# Reading an Interface One Substitution at a Time: A Nanobody against UreE

## The two chains and the site

The target is the urease accessory protein UreE from Alphaproteobacteria, possibly a single domain of it. UreE is known as a nickel-binding chaperone that helps urease mature. The binder is a nanobody, a single antibody domain that reaches its target mainly through three loops, CDR1, CDR2 and CDR3. Numbering is sequential along each chain shown.

Target sequence: MMITLEFEARFLRRKRMLTDCGLPFIVDLPETVSLDAGDAFLLDDGRRVIVRAAAEPVVEIRHKNLAKIAWHIGNRHTPCEIRQDYLVIRRDHVLEDLLVRLGTTLAIAEAPFNPEGGAYGVGRTHGHAH

Starting nanobody: QVKLQQSGGGLVQPGGSLRLSCAASESISSVAQMGWYRQAPGNQRELVATINRDYPTYYADSVKGRFTISRDNAKNTVYLQMNNLEPGDTAVYYCNLFLKDSAGKYVNYWGQGTQVTVSS

Folding the sequences together gives this model.
Amino acid sequence: MMITLEFEARFLRRKRMLTDCGLPFIVDLPETVSLDAGDAFLLDDGRRVIVRAAAEPVVEIRHKNLAKIAWHIGNRHTPCEIRQDYLVIRRDHVLEDLLVRLGTTLAIAEAPFNPEGGAYGVGRTHGHAH
Amino acid sequence: QVKLQQSGGGLVQPGGSLRLSCAASESISSVAQMGWYRQAPGNQRELVATINRDYPTYYADSVKGRFTISRDNAKNTVYLQMNNLEPGDTAVYYCNLFLKDSAGKYVNYWGQGTQVTVSS
């Protein structure tokens, strides 16, 4: 089973949720977590609900020196996805203004957002959900 | 609402040249960024080149030395000069403006697309 969530909805501890097919379940984790795409909830009946990232408004950022740009983004504690040839952030007018002043190439897109530092490798299983 | 009208594509043999044009319906002198993207069938749209108001141009590695972006603020037009064209350059080319809307948010404006085909 799958659940498709925007980034902000992937930061949770306790919430009633619906799978993509409409199956209700309750998340009740011991701590607030940030869910990555590929993470899963283990339901009490042994079924798994796999998290997928929903497409959402993002900014794609290109520059000859991506490491410098990533450093500026990190300085503002902004979640950032690091791709081979570009960076991605969620829409942020203040940071977009900075990025324009830094001479970056920006494009608004609708895409899944999977920021750096969200997991210890591929997919994690989180505690039981009801 | 900015409108972009593209022209200048077509069929060309390998080694040939084309110049793409993108005319904006409003002044481009204050536009923060203008650029060209391309999309081949079955691929994602990719950045080709950009020109910023106050910063050096950017070119994708695959086109460096062969393509040149330029702008003419008096004509509200951005250009892409493409030299030494290769079959891998075959794509629909889109011009793009990136500027603030009336609410102060950055938005993309896209041209309609221009087919470029490189084949013998």
């Amino acid at each position: 089973m799958m659940i498709t969530l925007e980034f902000e909805a992937r930061f949770l501890r306790r919430k009633r949720m619906l799978t993509d097919c409409g199956l209700p379940f309750i998340v009740d984790l011991p701590e607030t977590v940030s869910l990555d795409a590929g993470d899963a909830f283990l339901l009490d009946d042994g079924r798994r609900v796999i998290v997928r990232a929903a497409a959402e408004p993002v900014v794609e950022i290109r520059h000859k020196n991506l490491a410098k740009i990533a450093w500026h983004i990190g300085n503002r504690h902004t979640p950032c996805e690091i791709r081979q040839d570009y960076l991605v952030i969620r829409r942020d007018h203040v940071l977009e203004d900075l990025l324009v002043r830094l001479g970056t190439t920006l494009a608004i897109a609708e895409a899944p957002f999977n920021p750096e530092g969200g997991a210890y490798g591929v997919g994690r299983t989180h505690g039981h959900a009801h | 609402q900015v409108k972009l009208q593209q022209s200048g594509g077509g069929l060309v043999q390998p080694g040939g040249s084309l110049r793409l044009s993108c005319a904006a319906s409003e002044s481009i002198s204050s536009v923060a960024q203008m650029g060209w993207y391309r999309q081949a069938p079955g691929n994602q749209r990719e950045l080709v080149a950009t020109i910023n108001r106050d910063y050096p141009t950017y070119y994708a590695d695959s086109v460096k030395g062969r393509f040149t972006i330029s702008r003419d603020n008096a004509k509200n037009t951005v250009y892409l000069q493409m030299n030494n064209l290769e079959p891998g350059d075959t794509a629909v080319y889109y011009c793009n403006l990136f500027l603030k809307d009336s609410a102060g948010k950055y938005v993309n404006y896209w041209g309609q697309g221009t087919q470029v085909t490189v084949s013998s």

Structures and outcomes alike in this document are computed by a model, not measured in a laboratory.

The nanobody sits across a target helix carrying E96, D97 and V100, and a neighboring strand running from T105 to I108. R62, on another strand, lies at one edge, and R91 lies in a loop near the helix. In the starting model, CDR3 supplies much of the contact. Its F98 lies against target L106 and I108, K100 forms a salt bridge with D97, Y106 covers E96, D97 and V100, and N108 reaches A107 and I108. CDR2 adds T50 at target T105 and Y55 at R101 and G103. Q33 of CDR1 bonds to the backbone of L106, and framework residue L47 rests on R62 and T105.

Each step below tests one or more substitutions on the incumbent, the best design so far.

## CDR3 across helix and strand

The first step combines N52I/F98I/Y106S/N108G. It is strongly disfavored by the calculation, and the starting design remains the incumbent. Before the change, Y106 covers E96, D97 and V100 and hydrogen-bonds to D97, while F98 and N108 meet the strand; N52 has no lasting contact. The variant has no placement the model trusts, so its new contacts cannot be read. A likely factor is lost side-chain bulk at three contacting positions, though the step cannot divide the blame.

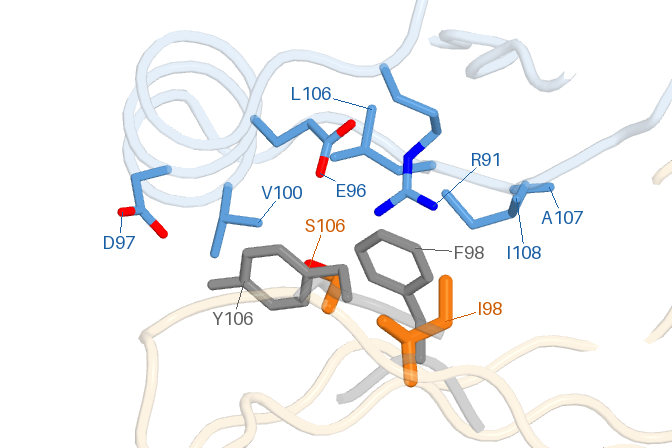
Y106S and F98I, with the old side chains gray, the new ones orange and target residues including D97, V100, L106 and I108 blue; the variant is laid onto the earlier design's pose. Each close-up shows one of several predicted models, with close polar atoms joined by dashes; the text counts only contacts that most of the models share.

The second step pairs F98P/V107Y. The calculation again disfavors the change by a wide margin, and neither substitution is kept. F98 starts against target L106 and I108, whereas V107 only grazes I108. Proline is smaller than phenylalanine and restricts the backbone, which may disturb the loop, but V107Y could contribute equally. The model offers no dependable pose to settle the matter.

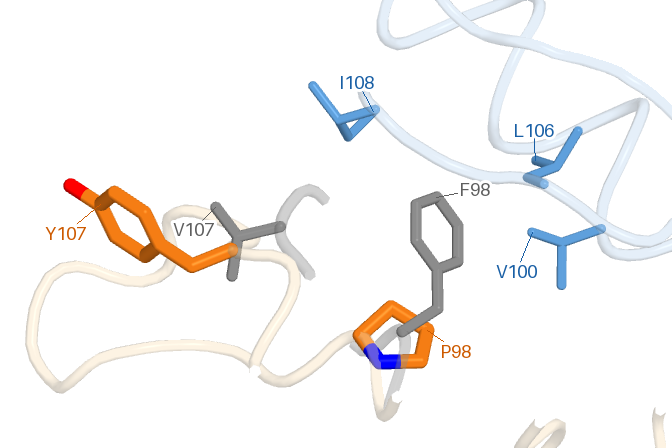
F98P and V107Y near target V100, L106 and I108, with the variant laid onto the earlier design's pose.

## CDR2 and CDR3 changed together

Next comes Y55R/K105Y/Y106E/V107D, which is disfavored by the calculation, and heavily. The incumbent is unchanged. Y55 had bonded to the backbone of R101 and rested on R101 and G103; Y106 had faced E96 and D97. K105 and V107 were only marginal neighbors of R91 and I108. Glutamate at 106 would bring negative charge toward two acidic target residues, a plausible source of trouble. With four changes and no reliable pose, that remains an inference.

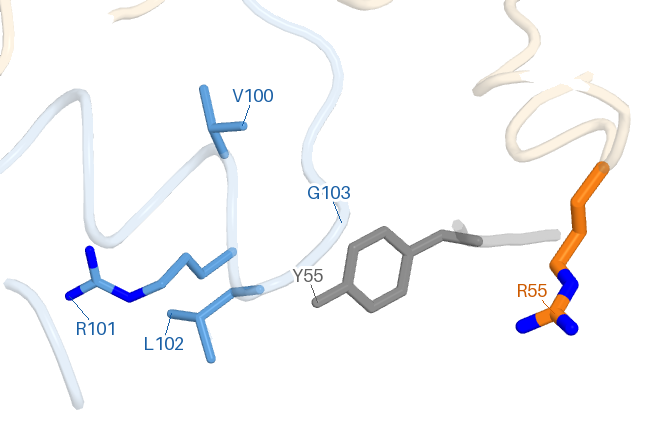
Y55R near target V100, R101, L102 and G103, with the variant laid onto the earlier design's pose.

The following step tests N52F/F98V/K100Y/Y106S. A large loss is predicted, so the starting design stays in place. K100 had held a salt bridge with D97, and tyrosine carries no positive charge to replace it. Serine at 106 also gives up the aromatic ring beside the helix, and valine at 98 is smaller than phenylalanine. Any of these could matter; N52 had no lasting target contact to lose. The variant's own arrangement is too uncertain to interpret.

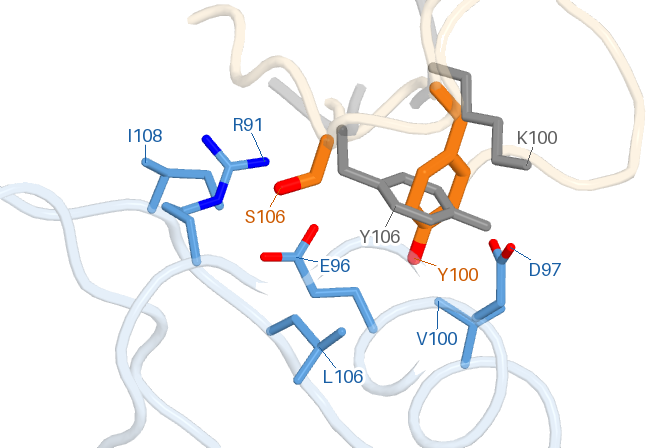
K100Y and Y106S near target R91, E96, D97 and V100, with the variant laid onto the earlier design's pose.

Then N52E/Y55L/Y58D/F98I is tried. This set is strongly disfavored by the calculation and is set aside. Y55 had contacted R101 and G103, Y58 had lain at the fringe of K64 and T105, and F98 had covered L106 and I108. The set removes three aromatic rings, which may weaken the surface contact. The model cannot place the result with confidence, and no single substitution can be held responsible.

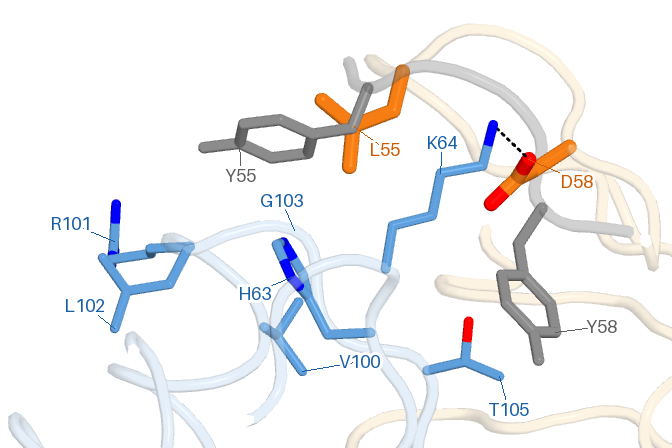
Y55L and Y58D near target residues including K64, R101, G103 and T105.

## Position 108 beside the strand

N108P is tested alone. The calculation scarcely distinguishes it from the incumbent, which is retained. Asparagine had touched A107 and I108, with its side chain bonding to the backbone of I108. Proline gives up those contacts and comes only marginally near R91. The near-tie suggests that the asparagine's contacts contribute little in this pose, even though they look favorable on paper.

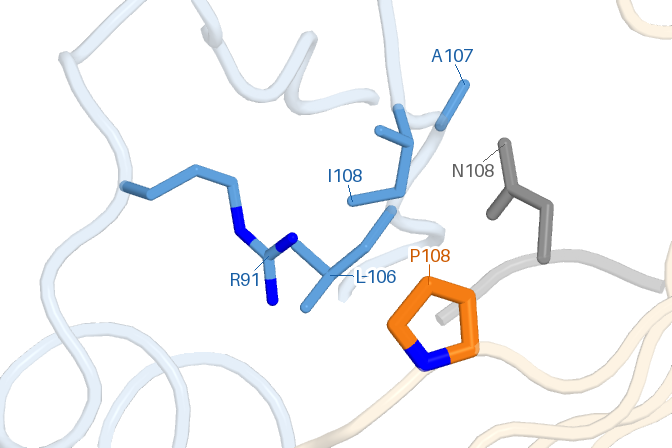
N108P near target R91, L106, A107 and I108.

## CDR1, CDR2 and CDR3 changed together

The next step spans all three loops with A32K/N52P/Y55W/F98H. It is disfavored by the calculation to a large degree, leaving the incumbent untouched. A32 had been a slight neighbor of V100 and N52 had no lasting contact, while Y55 and F98 had made the contacts already described. Histidine is more polar than phenylalanine and may suit the L106 and I108 surface less well. The untrustworthy pose and the three companion changes keep this tentative.

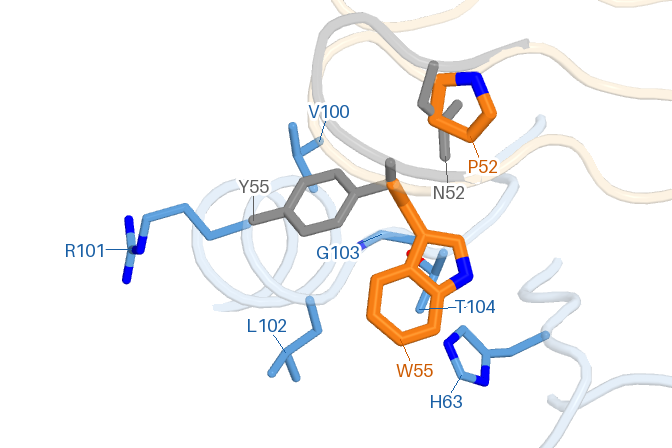
Y55W and N52P near target H63, R101, G103 and T104, with the variant laid onto the earlier design's pose.

## The helix-facing end of CDR3

K105R/Y106R follows. The calculation disfavors it plainly, though less severely than the sets above, and neither arginine is carried forward. K105 had only grazed R91, but Y106 had covered E96, D97 and V100 and bonded to D97. Arginine could in principle attract those acids, yet it lacks an aromatic ring, and that loss may outweigh the added charge. The model gives no firm pose showing what the arginines do.

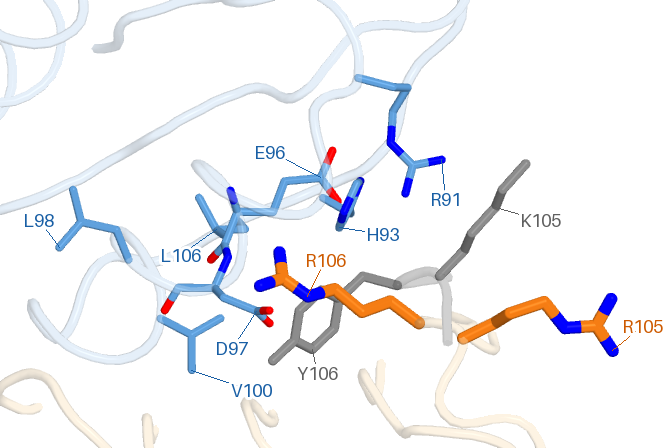
Y106R and K105R near target R91, H93, E96 and D97, with the variant laid onto the earlier design's pose.

## The outer part of CDR2

Y55D is tested as a single substitution. It is plainly favored by the calculation and becomes part of the new incumbent. The tyrosine's bond to the backbone of R101 and its contacts with R101 and G103 disappear, and D55 finds no lasting partner. The whole pose shifts: T57 now bonds to T105, Y58 lies against R62 and T105, and N108 loses its hold on I108. These mixed gains and losses do not clearly explain the improvement.

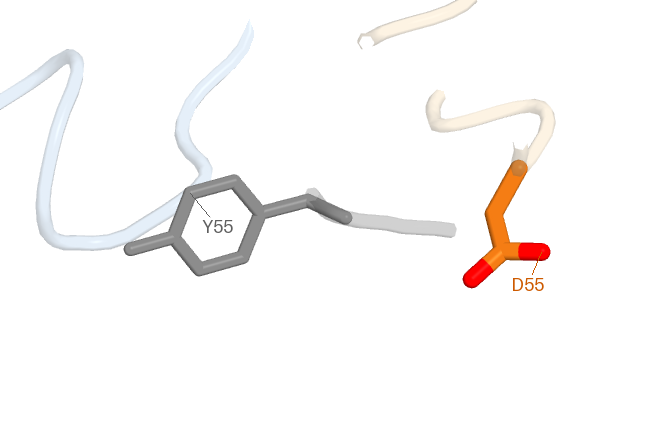
Y55D, with the old binder laid onto the new pose and no target residue close enough to be drawn.

On this new incumbent, Y58E is tried alone. It is disfavored by the calculation, a plain loss, and tyrosine stays. E58 forms a salt bridge with target K64, but gives up the tyrosine's contact with R62 and T105. Elsewhere, T50 and T57 lose their hydrogen bonds to T105, while Q33 bonds to the backbone of T104 and L47 gains contact with R62 and T105. The new charge pair probably does not repay what is lost around T105.

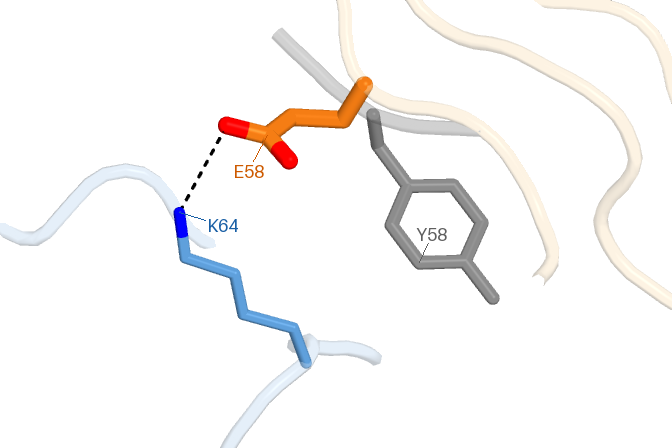
Y58E near target K64, with the old binder laid onto the new pose.

## Both loops revisited

Next, Y58R/K100Y/Y106R/N108D are introduced together. The calculation disfavors them strongly, and the incumbent with D55 continues. Y58 had rested on R62 and T105, K100 had paired with D97, and Y106 had covered the helix; N108 was now only a loose neighbor of I108. One plausible problem is R58, which would bring positive charge close to target R62. The pose is unreliable, and the other three changes could be at fault as well.

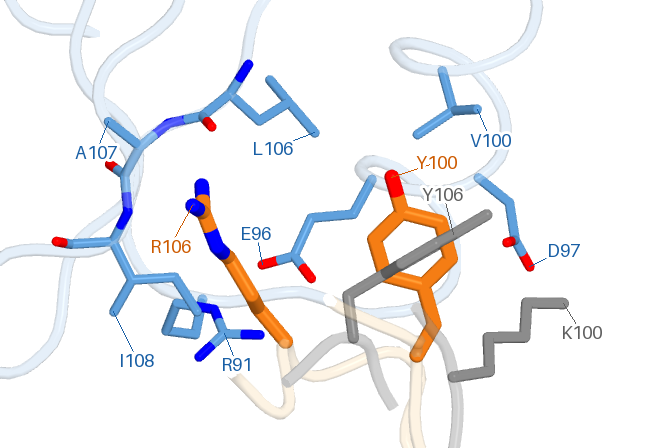
Y106R and K100Y near target R91, E96, D97 and V100, with the variant laid onto the earlier design's pose.

The next pair is N52L/N108Q. It is favored by the calculation by a plain margin, and both substitutions join D55 in the incumbent. L52 now lies against G103, where N52 had no lasting contact. Q108 rests on I108 and its side chain bonds to that residue's backbone; glutamine's greater length may help it reach. Against this, T57 loses its bond to T105, and Y58 exchanges T105 for H63. The pair shares the credit, since neither change is tested alone.

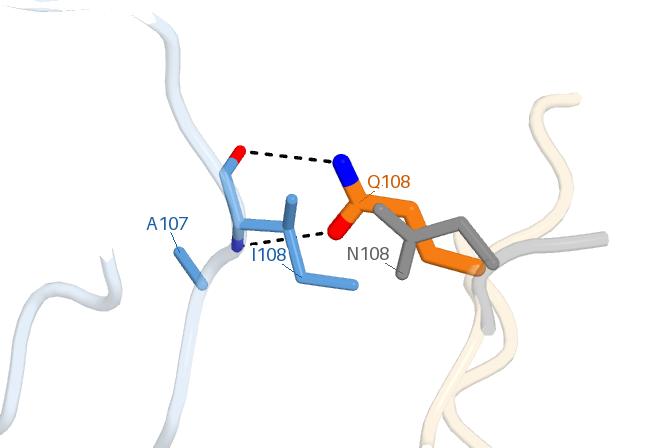
N108Q near target A107 and I108.

## The center of CDR2

T50L is now tested alone. It is strongly disfavored by the calculation, so threonine is retained. Both side chains lie against target T105, but only threonine also hydrogen-bonds to it. The leucine variant gains contacts from Q33 to L106 and from L52 to T105, while Y58 leaves H63. Leucine's side chain cannot form hydrogen bonds, so the lost bond is the likeliest reason for the fall.

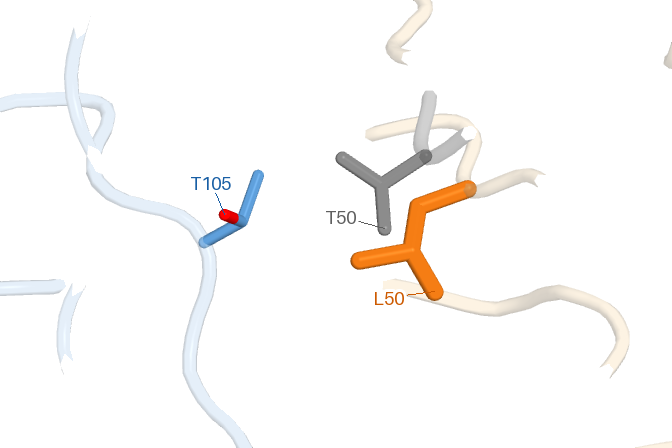
T50L near target T105.

## CDR3 on its own

F98L comes next, by itself. The calculation finds almost nothing between it and the incumbent, and phenylalanine is kept for now. Leucine covers the same two target residues, L106 and I108. Both side chains are hydrophobic, which may be why the exchange is tolerated here.

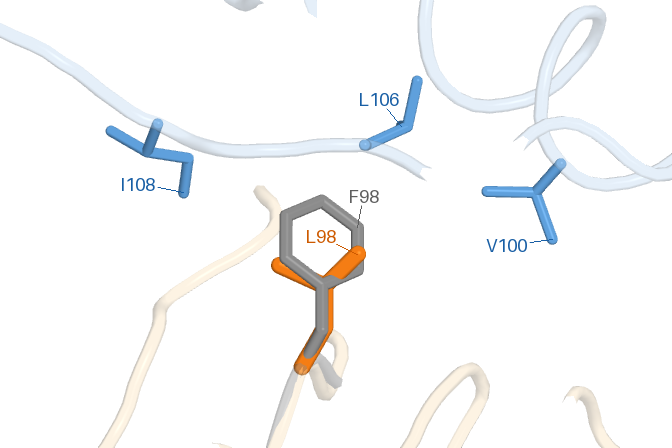
F98L near target V100, L106 and I108.

Y106K then isolates the position facing the helix. It is disfavored by the calculation, and by a large margin; tyrosine remains. Y106 had covered E96, D97 and V100, with a side-chain bond to D97 and a backbone bond to R91. Lysine's positive charge might be expected to suit the two acids, but it cannot replace the aromatic surface, a likely reason for the loss. The variant's pose is not dependable.

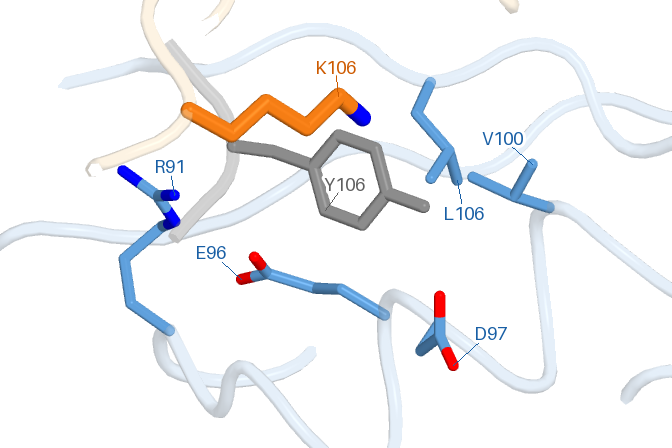
Y106K near target R91, E96, D97, V100 and L106, with the variant laid onto the earlier design's pose.

## CDR1 over the strand

Q33W/G104H brings two larger side chains. The step is strongly disfavored by the calculation, and neither is adopted. Q33 had rested on T105, its side chain bonding to the backbone of L106, whereas G104 had only skirted H93. Tryptophan is much bulkier and lacks glutamine's amide, so it may not fit the same role. G104H could also be harmful, and the model offers no trusted pose to separate them.

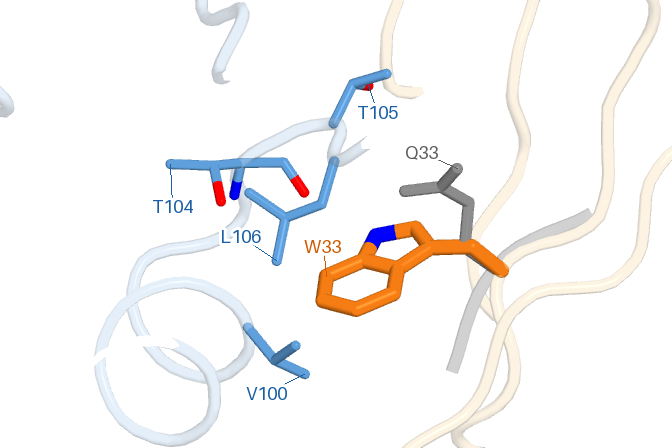
Q33W near target V100, T104, T105 and L106, with the variant laid onto the earlier design's pose.

## Residues around the contact surface

The next set is D54S/P56D/F98L/A103S. It is plainly favored by the calculation, and all four substitutions enter the incumbent. L98 keeps the contacts with L106 and I108, while positions 54, 56 and 103 have no lasting target contact before or after. L47 regains R62 and Y58 returns from H63 to T105, but Q108 loses its bond to the backbone of I108, and D61 comes near the like-charged D85. F98L alone had made almost no difference on this same background, so the gain seems to depend on the other changes or on the combination. The contacts do not show how.

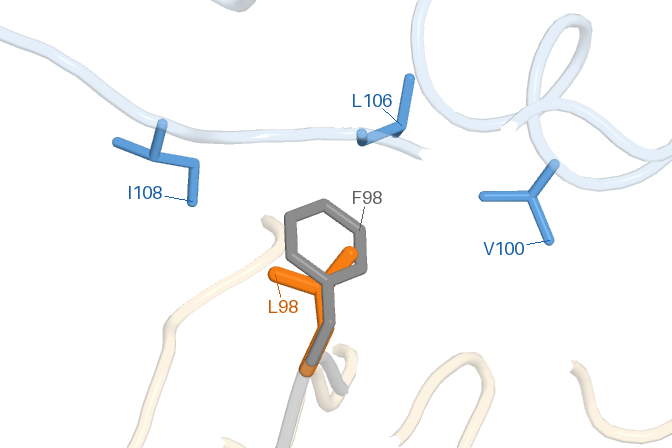
F98L near target V100, L106 and I108.

## The finished nanobody

The last incumbent is the overall best, strongly favored over the starting design by the calculation. It carries N52L, D54S, Y55D, P56D, F98L, A103S and N108Q. The model has only moderate confidence in its interface.

Final nanobody: QVKLQQSGGGLVQPGGSLRLSCAASESISSVAQMGWYRQAPGNQRELVATILRSDDTYYADSVKGRFTISRDNAKNTVYLQMNNLEPGDTAVYYCNLLLKDSSGKYVQYWGQGTQVTVSS

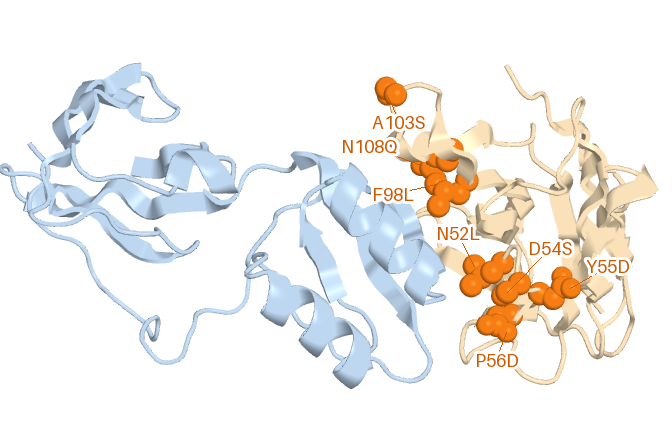
The whole final complex, with the target pale blue, the binder pale orange and the side chains that differ from the start shown as orange spheres.

## What this target wants from a binder

The predictions favor keeping tyrosine at 106, where it covers E96, D97 and V100. Lysine alone is heavily disfavored there, and every set containing serine, glutamate or arginine also loses. Positive charge near the acids is evidently not enough. K100 offers a well-matched charge for D97; both sets replacing it with tyrosine fail, although other changes accompany them.

Around T105, a small side chain that can hydrogen-bond suits position 50, as the single T50L test indicates. Tyrosine is the safer choice at 58: glutamate alone loses despite its salt bridge with K64, while aspartate and arginine appear only in losing sets. Q33 looks worth preserving for its reach to the backbone of L106, but its only test also changes G104.

Facing L106 and I108, position 98 accepts phenylalanine or leucine. Isoleucine, valine, proline and histidine appear only in losing combinations, so their individual effects remain open. Position 108 is more forgiving: proline is nearly neutral, and glutamine belongs to a favored pair, while glycine and aspartate occur only in losing groups.

In CDR2, aspartate at 55 is favored on its own, even without a lasting contact. Leucine at 52 is favored alongside N108Q, where it meets G103. The favored changes at 54, 56 and 103 are a reminder that visible contacts do not explain everything. The nearness of D61 to D85 is a possible weakness that no step tests. Overall, the predictions favor protecting the aromatic contact with the helix, the charge pair at D97 and the polar contact at T105, and avoiding broad changes that disturb several of these at once.